Mutating a minibinder against an archaeal topoisomerase

The target is an archaeal topoisomerase, possibly a single domain of it: MFEDWDEWIRSLKKDSKEKLILVEGKKDKKALTMLGIRPEAIITLKGKAMFKIVEEIVDYGKECIILFDLDKKGKELYAEISKLLRRFGIKVDNRYRNFLFKTKLRQIEGILHYLKTIEA

The starting minibinder is: SEEEREIYREFMYNVLREYPPDEQLRWVNAMAEELKEDGEEEEIADLLRIYRQVREEARRRNQ

Predicted structure:
């Protein structure tokens, strides 16, 4: 789908104008914002009940991109919330998450440092 | 850490240079609010300094 990180980042910036981006916590949000993603497009999971997050996303009515950590806990959260979102008619755009599995990045909060290491 | 702050400064500068002027201010305000919620006051100062630098560079190109 995406050929490289430049395409991934450029596309994410464009899609953030019309799609919501769900991340686990504030550090993930900060990292994406530092890539140039509008903070207004980013919703954090931490500190909120799962049902409250789903309710908020449903009220926006936008397609959702989910960028949780790719460890066991993050995969379980993804499965749970994507099932709920789809039940309420929200499309989940998996393209961005699927690209991450092809890389060594496992936590969004580390994306800036990761990108610097592969640039060198 | 200082290494992380240098990385953040580099990305802030690159991002701002890519935005048109009206979107630069919008992004700066939004990023400052995010940093304030995290208590990152030194990073806010870096952000504002970098914004002024980008704006000054743009003025010089138009002279």
């Amino acid at each position: 789908m995406f050929e490289d990180w430049d395409e991934w980042i450029r596309s994410l910036k464009k899609d953030s104008k019309e799609k919501l981006i769900l991340v686990e916590g504030k550090k993930d949000k900060k990292a994406l914002t530092m890539l140039g993603i509008r903070p207004e497009a980013i919703i954090t999971l931490k500190g909120k009940a799962m049902f409250k997050i789903v309710e908020e996303i449903v009220d926006y009515g936008k397609e959702c991109i989910i960028l949780f950590d790719l460890d066991k806990k993050g995969k379980e959260l993804y499965a749970e919330i994507s099932k709920l979102l789809r039940r309420f008619g929200i499309k989940v755009d998996n393209r961005y998450r699927n690209f991450l599995f092809k890389t060594k990045l496992r936590q969004i909060e580390g994306i800036l440092h990761y990108l610097k290491t592969i640039e060198a | 850490s200082e290494e992380e702050r240098e990385i953040y400064r580099e990305f802030m500068y690159n991002v701002l240079r890519e935005y048109p002027p009206d979107e630069q201010l919008r992004w700066v305000n939004a990023m400052a609010e995010e940093l304030k919620e995290d208590g990152e006051e030194e990073e806010i100062a870096d952000l504002l300094r970098i914004y002024r630098q980008v704006r000054e560079e743009a003025r010089r190109r138009n002279q």

Nothing here was measured in the laboratory: all structures and all effects on binding are computed predictions.

Trial 1. The mutation R26A, in the binder's second helix, leaves predicted binding about the same. The original arginine sits near target R38, where the positive charges may repel. Alanine removes the binder's charge, but the variant cannot be placed reliably on the target, so its contacts are unknown. The starting sequence remains the working design.

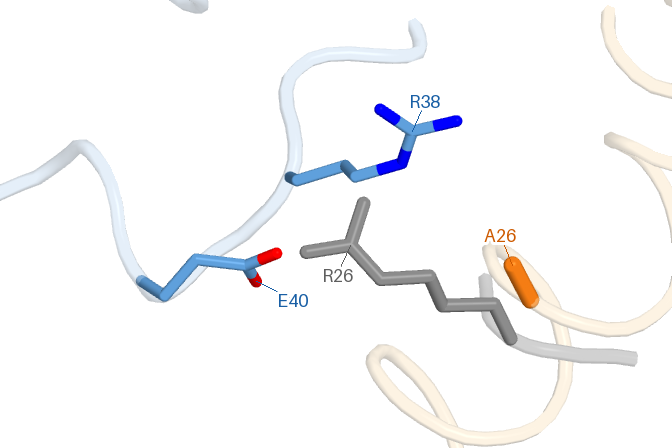
R26A near target R38 and E40, with the old side chain in gray, the new one in orange and target residues in blue. Dashes in these pictures mark polar contacts in a single prediction; the description keeps to bonds found in a majority of the models.

Trial 2. With I7T and E10Q together in the first helix, the binder is predicted to bind more weakly. Binder I7 rests against L112, H113 and K116 on a target helix, while binder E10 forms a salt bridge with K116 and lies near the similarly charged target E119. Threonine offers less nonpolar surface than isoleucine, and glutamine cannot form a salt bridge. Either change could matter, but the variant's placement is too uncertain to show what is lost. Neither is kept.

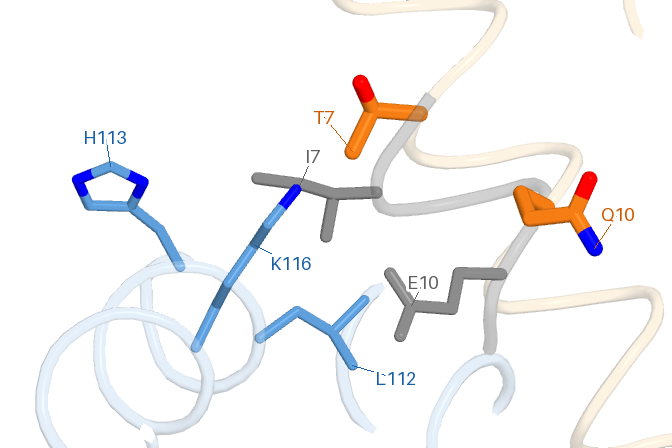
I7T and E10Q beside target L112, H113 and K116.

Trial 3. E3D in the first helix and D38E in the second produce no clear change in predicted binding. Binder E3 only grazes target H113, and the shorter aspartate makes no consistent contact. Binder D38 lightly brushes target K26 and K30, whereas the longer glutamate settles against K26. Elsewhere, binder M12 loses contact with target M34. Both mutations conserve charge, and their effects may be small or may cancel. The working design is unchanged.

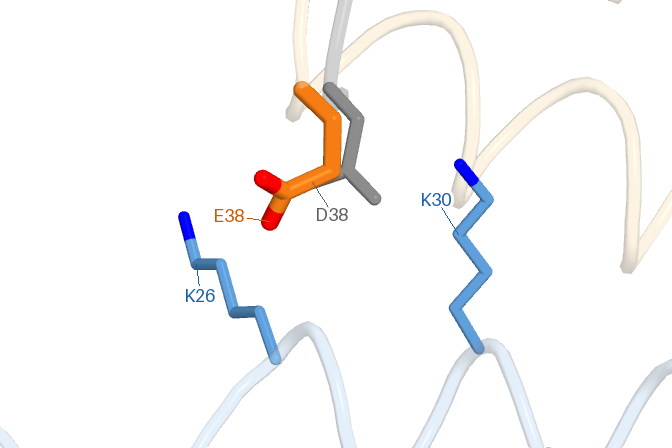
D38E with target K26 and K30.

Trial 4. E3R ranks about level with the working design. The glutamate's faint contact with target H113 gives way to an arginine with no lasting partner on the target. Since even a charge reversal makes little difference, this position near the start of the binder appears peripheral. E3 stays.

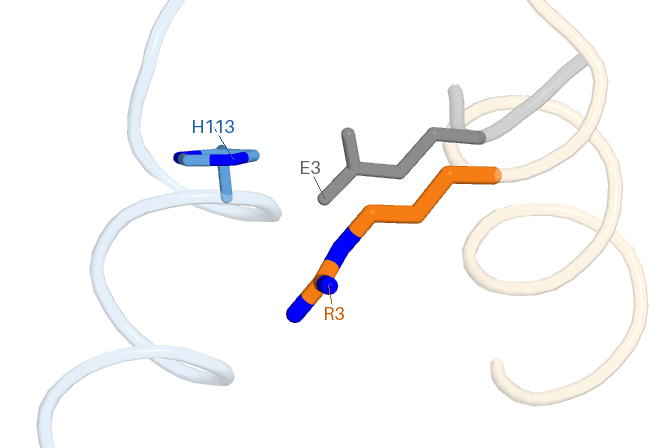
E3R near target H113.

Trial 5. Combining M12F in the first helix with E40Q in a binder loop makes predicted binding neither stronger nor weaker. Phenylalanine lies against target M34, as the methionine does, and glutamine replaces the salt bridge to target K30 with a hydrogen bond. Binder D38 gains a salt bridge with that lysine, while binder Y8 loses touch with it. K30 thus seems able to exchange one acidic partner for another. The pair is not carried forward.

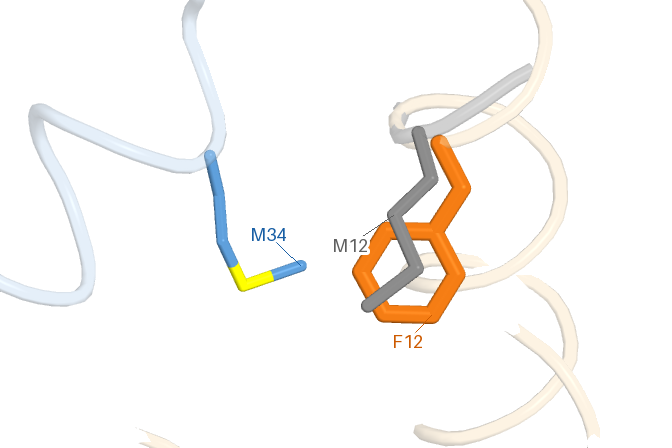
M12F against target M34.

Trial 6. Y8L in the first helix and A30T in the second give a poorer predicted binder. Binder Y8 spans target K30, M34 and L112, and binder A30 sits against target P39. Leucine might fit the tyrosine's site badly, or the branched threonine might crowd the proline. The model finds no dependable arrangement for this variant, so neither explanation can be checked. Both mutations are dropped.

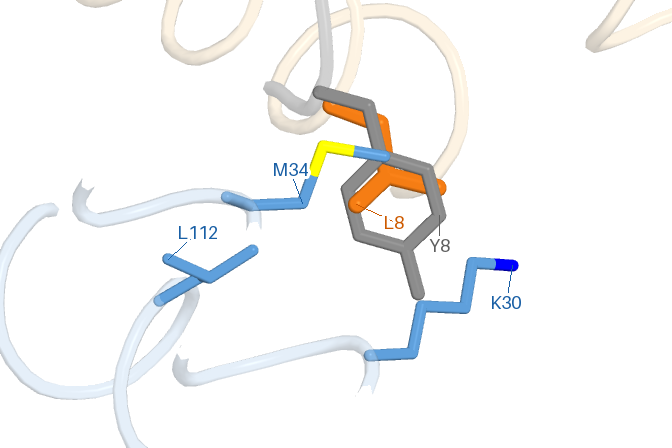
Y8L with target K30, M34 and L112.

Trial 7. N14R, in the first helix, is predicted to bind more tightly. The asparagine has no regular contact with the target, but the longer, positively charged arginine reaches target E119 and forms a salt bridge. It also comes close to the positive charge of target K116. The new attraction apparently outweighs that repulsion, and N14R enters the working design.

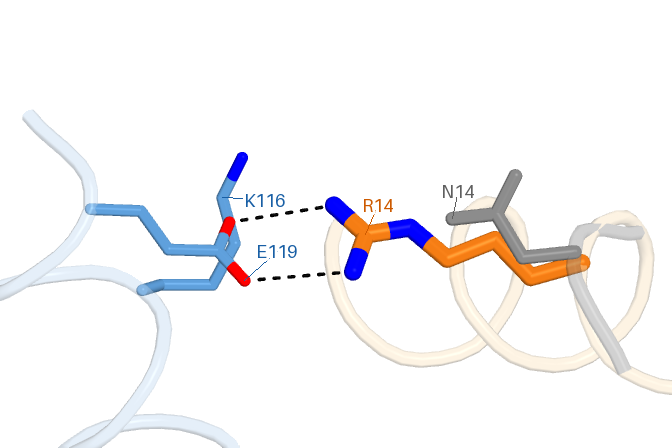
N14R with target K116 and E119.

Trial 8. When Y8H and E10H are added to the first helix, predicted binding is much stronger. Binder H8 retains the tyrosine's contact with target M34 but gives up target K30 and L112. Binder H10 still leans on target K116, though without the glutamate's salt bridge, and it hydrogen-bonds to target E119, where the glutamate faced another negative charge.

The surroundings shift too. Binder W27 gains contact with target M34 and G36, binder D38 pairs with target K30, and binder R14 is no longer close to target K116. Binder E37 loses a salt bridge with target K26. Turning a repulsion at E119 into a hydrogen bond is a plausible benefit, but neither histidine is tested alone, so the gain belongs to the pair. Both join the working design.

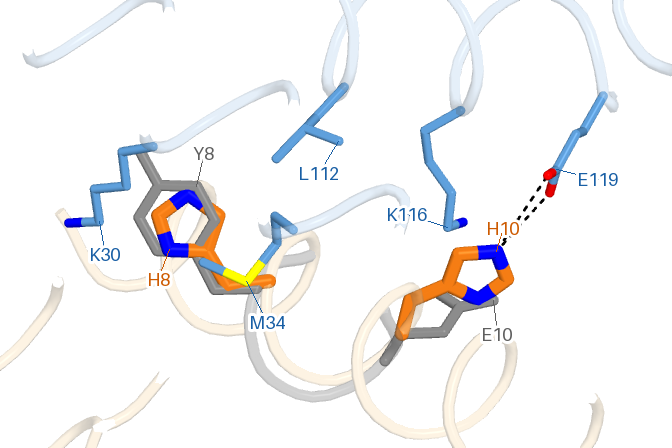
Y8H and E10H among target K30, M34, L112, K116 and E119.

Trial 9. For R26E, in the second helix, predicted binding is essentially unchanged. In the working design, binder R26 forms a salt bridge with target E40 while lying near the positive target R38. The glutamate engages neither consistently, and separately the binder's own E40 gains a salt bridge with target K30. The arginine's attraction and repulsion may roughly cancel, which would also fit the neutral result for alanine. R26 is retained.

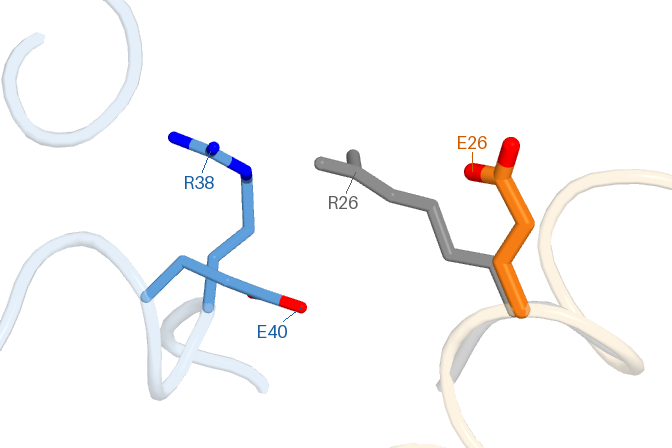
R26E near target R38 and E40.

Trial 10. E23R, in the loop before the binder's second helix, is predicted to bind worse. The glutamate makes only glancing contact with target K17, and the arginine instead skims target R38. Binder R26 loses both its salt bridge with target E40 and its proximity to R38. Because R26E gives up the same interactions without a net penalty, a likelier cause is the added positive charge near the target's basic residues. The working design keeps E23.

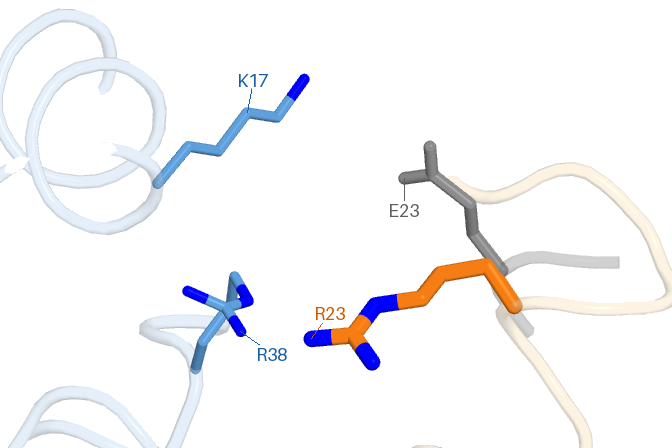
E23R with target K17 and R38.

Trial 11. The double mutation E18H and L35V ranks far lower than the working design. In the first helix, binder E18 forms a salt bridge with target K13, which histidine does not replace with any steady contact. In the second, binder L35 lightly touches target K30 and M34, and the smaller valine grazes only K30. Binder W27 also comes away from target G36. The lost salt bridge may be costly, as may valine, which suits helices less well than leucine, but their effects cannot be separated. Both are discarded.

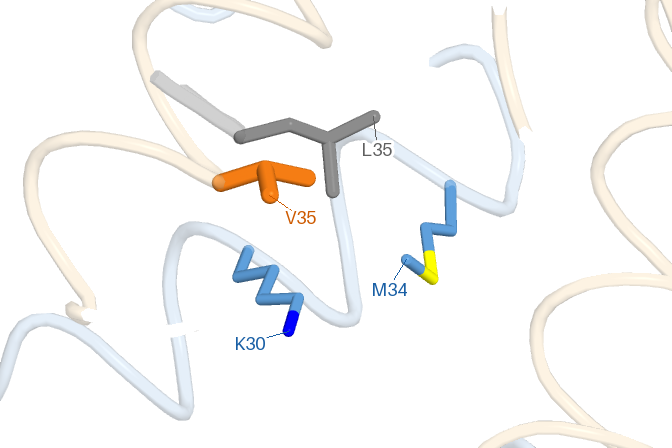
L35V near target K30 and M34.

Trial 12. On its own, F11L makes a much poorer predicted binder. Binder F11, in the first helix, nestles among target L35, L112 and L115, a nonpolar patch that joins distant parts of the target chain. Leucine is also hydrophobic, but it is smaller and lacks the flat ring, so it probably fills the site less well. This remains an inference, since the variant has no reliable modelled position. F11 stays.

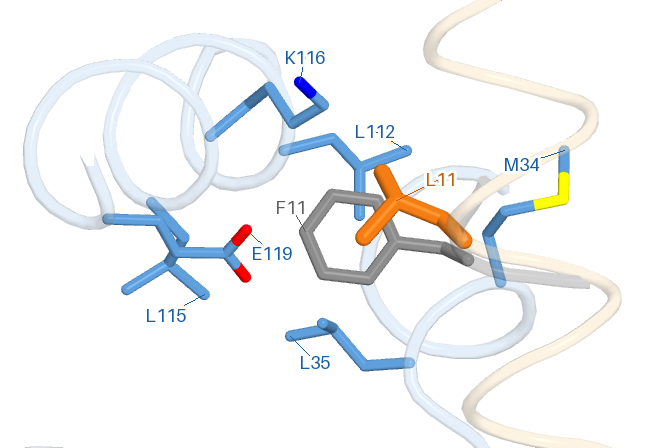
F11L, with the variant overlaid on the earlier design's pose, among target M34, L35, L112, L115, K116 and E119.

Trial 13. With L35Y in the binder's second helix, predicted binding is far weaker. Tyrosine presses against target K30, which the leucine only brushes, and binder E40 gains a salt bridge with that lysine. However, binder I7 loses contact with target K116, and binder E34 no longer rests against target K29. These changes hardly explain so large a drop. Together with the variant containing valine, the result hints that leucine's shape helps hold the binder's helices in place. L35 is retained.

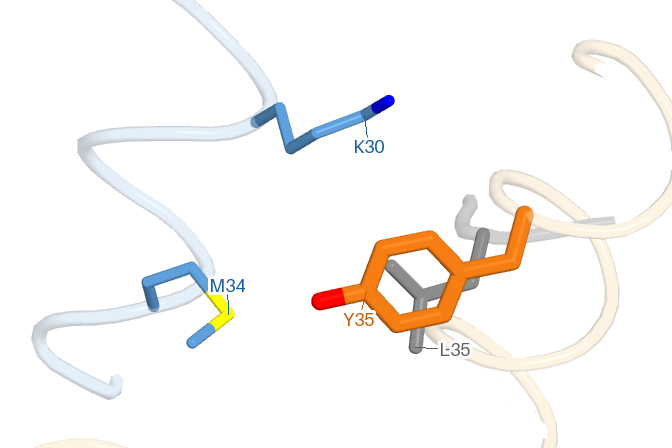
L35Y beside target K30 and M34.

Trial 14. The variant carrying I7M and F11Y in the first helix is predicted to bind much more weakly. Methionine keeps the isoleucine's contacts with target L112 and H113 but not K116. Tyrosine still touches target L35 and L112 and hydrogen-bonds to the backbone of target L112 and K116, but it loses target L115. The hydrogen bond from binder H10 to target E119 disappears, as does the salt bridge from binder R26 to target E40. A hydroxyl may displace the ring from its nonpolar site, consistent with the close fit suggested by F11L, although I7M could also be responsible. Neither is adopted.

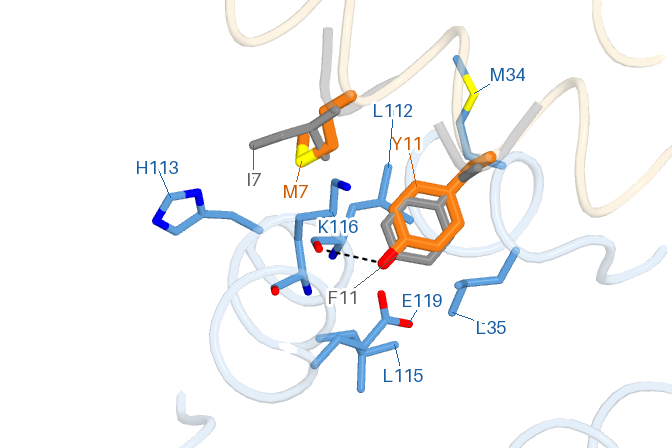
F11Y and I7M among target M34, L35, L112, H113, L115, K116 and E119.

Trial 15. V15S, in the first helix, is predicted to bind better. Valine lies against target L35 and G36, where a target helix ends in a loop. Serine instead hydrogen-bonds to the backbone of target M34, L35 and G36. Helix ends expose backbone groups that lack partners, which probably explains why a small hydroxyl suits this spot.

Nearby, binder F11 gains contact with target K116, and binder W27 shifts from target M34 and G36 to T33. Binder E34 exchanges its salt bridge with target K29 for a hydrogen bond to T33. The working design takes on V15S.

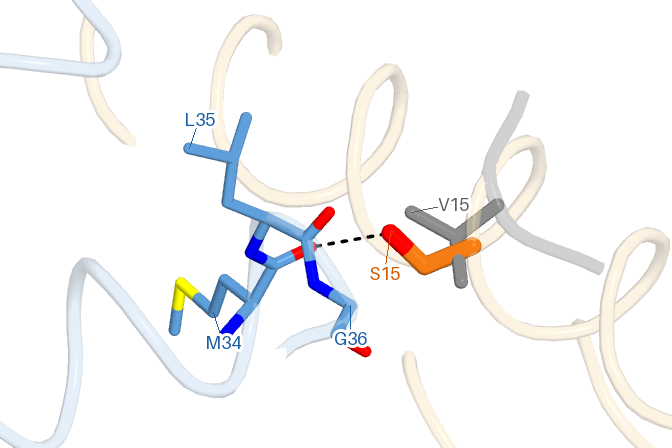
V15S beside target M34, L35 and G36.

Trial 16. E34M, in the binder's second helix, gives a better predicted binder. The glutamate lies along target K29 and T33 and hydrogen-bonds to T33. Methionine forgoes that bond but covers target K29, K30 and T33, and binder M31 also gains contact with K30. Binder Y19 loses its hydrogen bond to the backbone of target G36, and binder D38 no longer nestles against K30, though it remains paired with it by charge. Lysines have long nonpolar stems, and covering them may be worth more here than the polar contacts given up. E34M is kept.

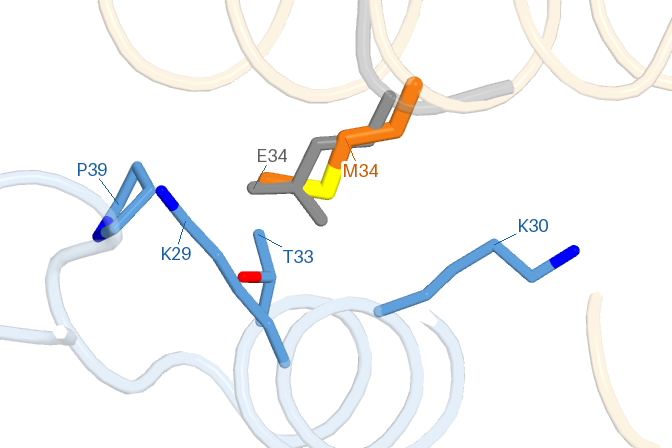
E34M with target K29, K30, T33 and P39.

The best design overall carries Y8H, E10H, N14R, V15S and E34M. It is predicted to bind far more tightly than the starting design, and its interface is modelled with confidence.

Its sequence is: SEEEREIHRHFMYRSLREYPPDEQLRWVNAMAEMLKEDGEEEEIADLLRIYRQVREEARRRNQ

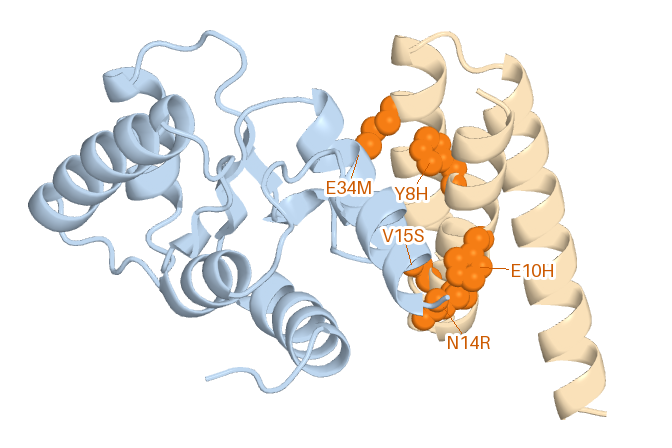
The whole final complex, with the target in pale blue, the binder in pale orange and the side chains that differ from the start as orange spheres.

Against this target, the predictions favor a nonpolar center with well-matched polar residues around it. Phenylalanine at binder position 11 fills the site formed by target L35, L112, L115 and K116, with binder I7 alongside. Binder M12, W27 and M31 cover target T33 and M34. Position 15 does better with a small hydroxyl that bonds to the backbone at target residues 34 to 36, and position 34 with a flexible nonpolar side chain across target K29, K30 and T33. Target E119 is well served by arginine at binder position 14 and by histidine at 10, the latter supported only in combination with histidine at 8. Acidic binder residues E18, E23 and D38 pair with target K13, R38 and K30, respectively.

Binder positions 3 and 26 appear tolerant. The predictions argue against leucine at 11, tyrosine at 35 and arginine at 23. On the weaker evidence of paired mutations, they also favor leaving binder I7, E18 and A30 as they are, and avoiding tyrosine at 11 and valine at 35.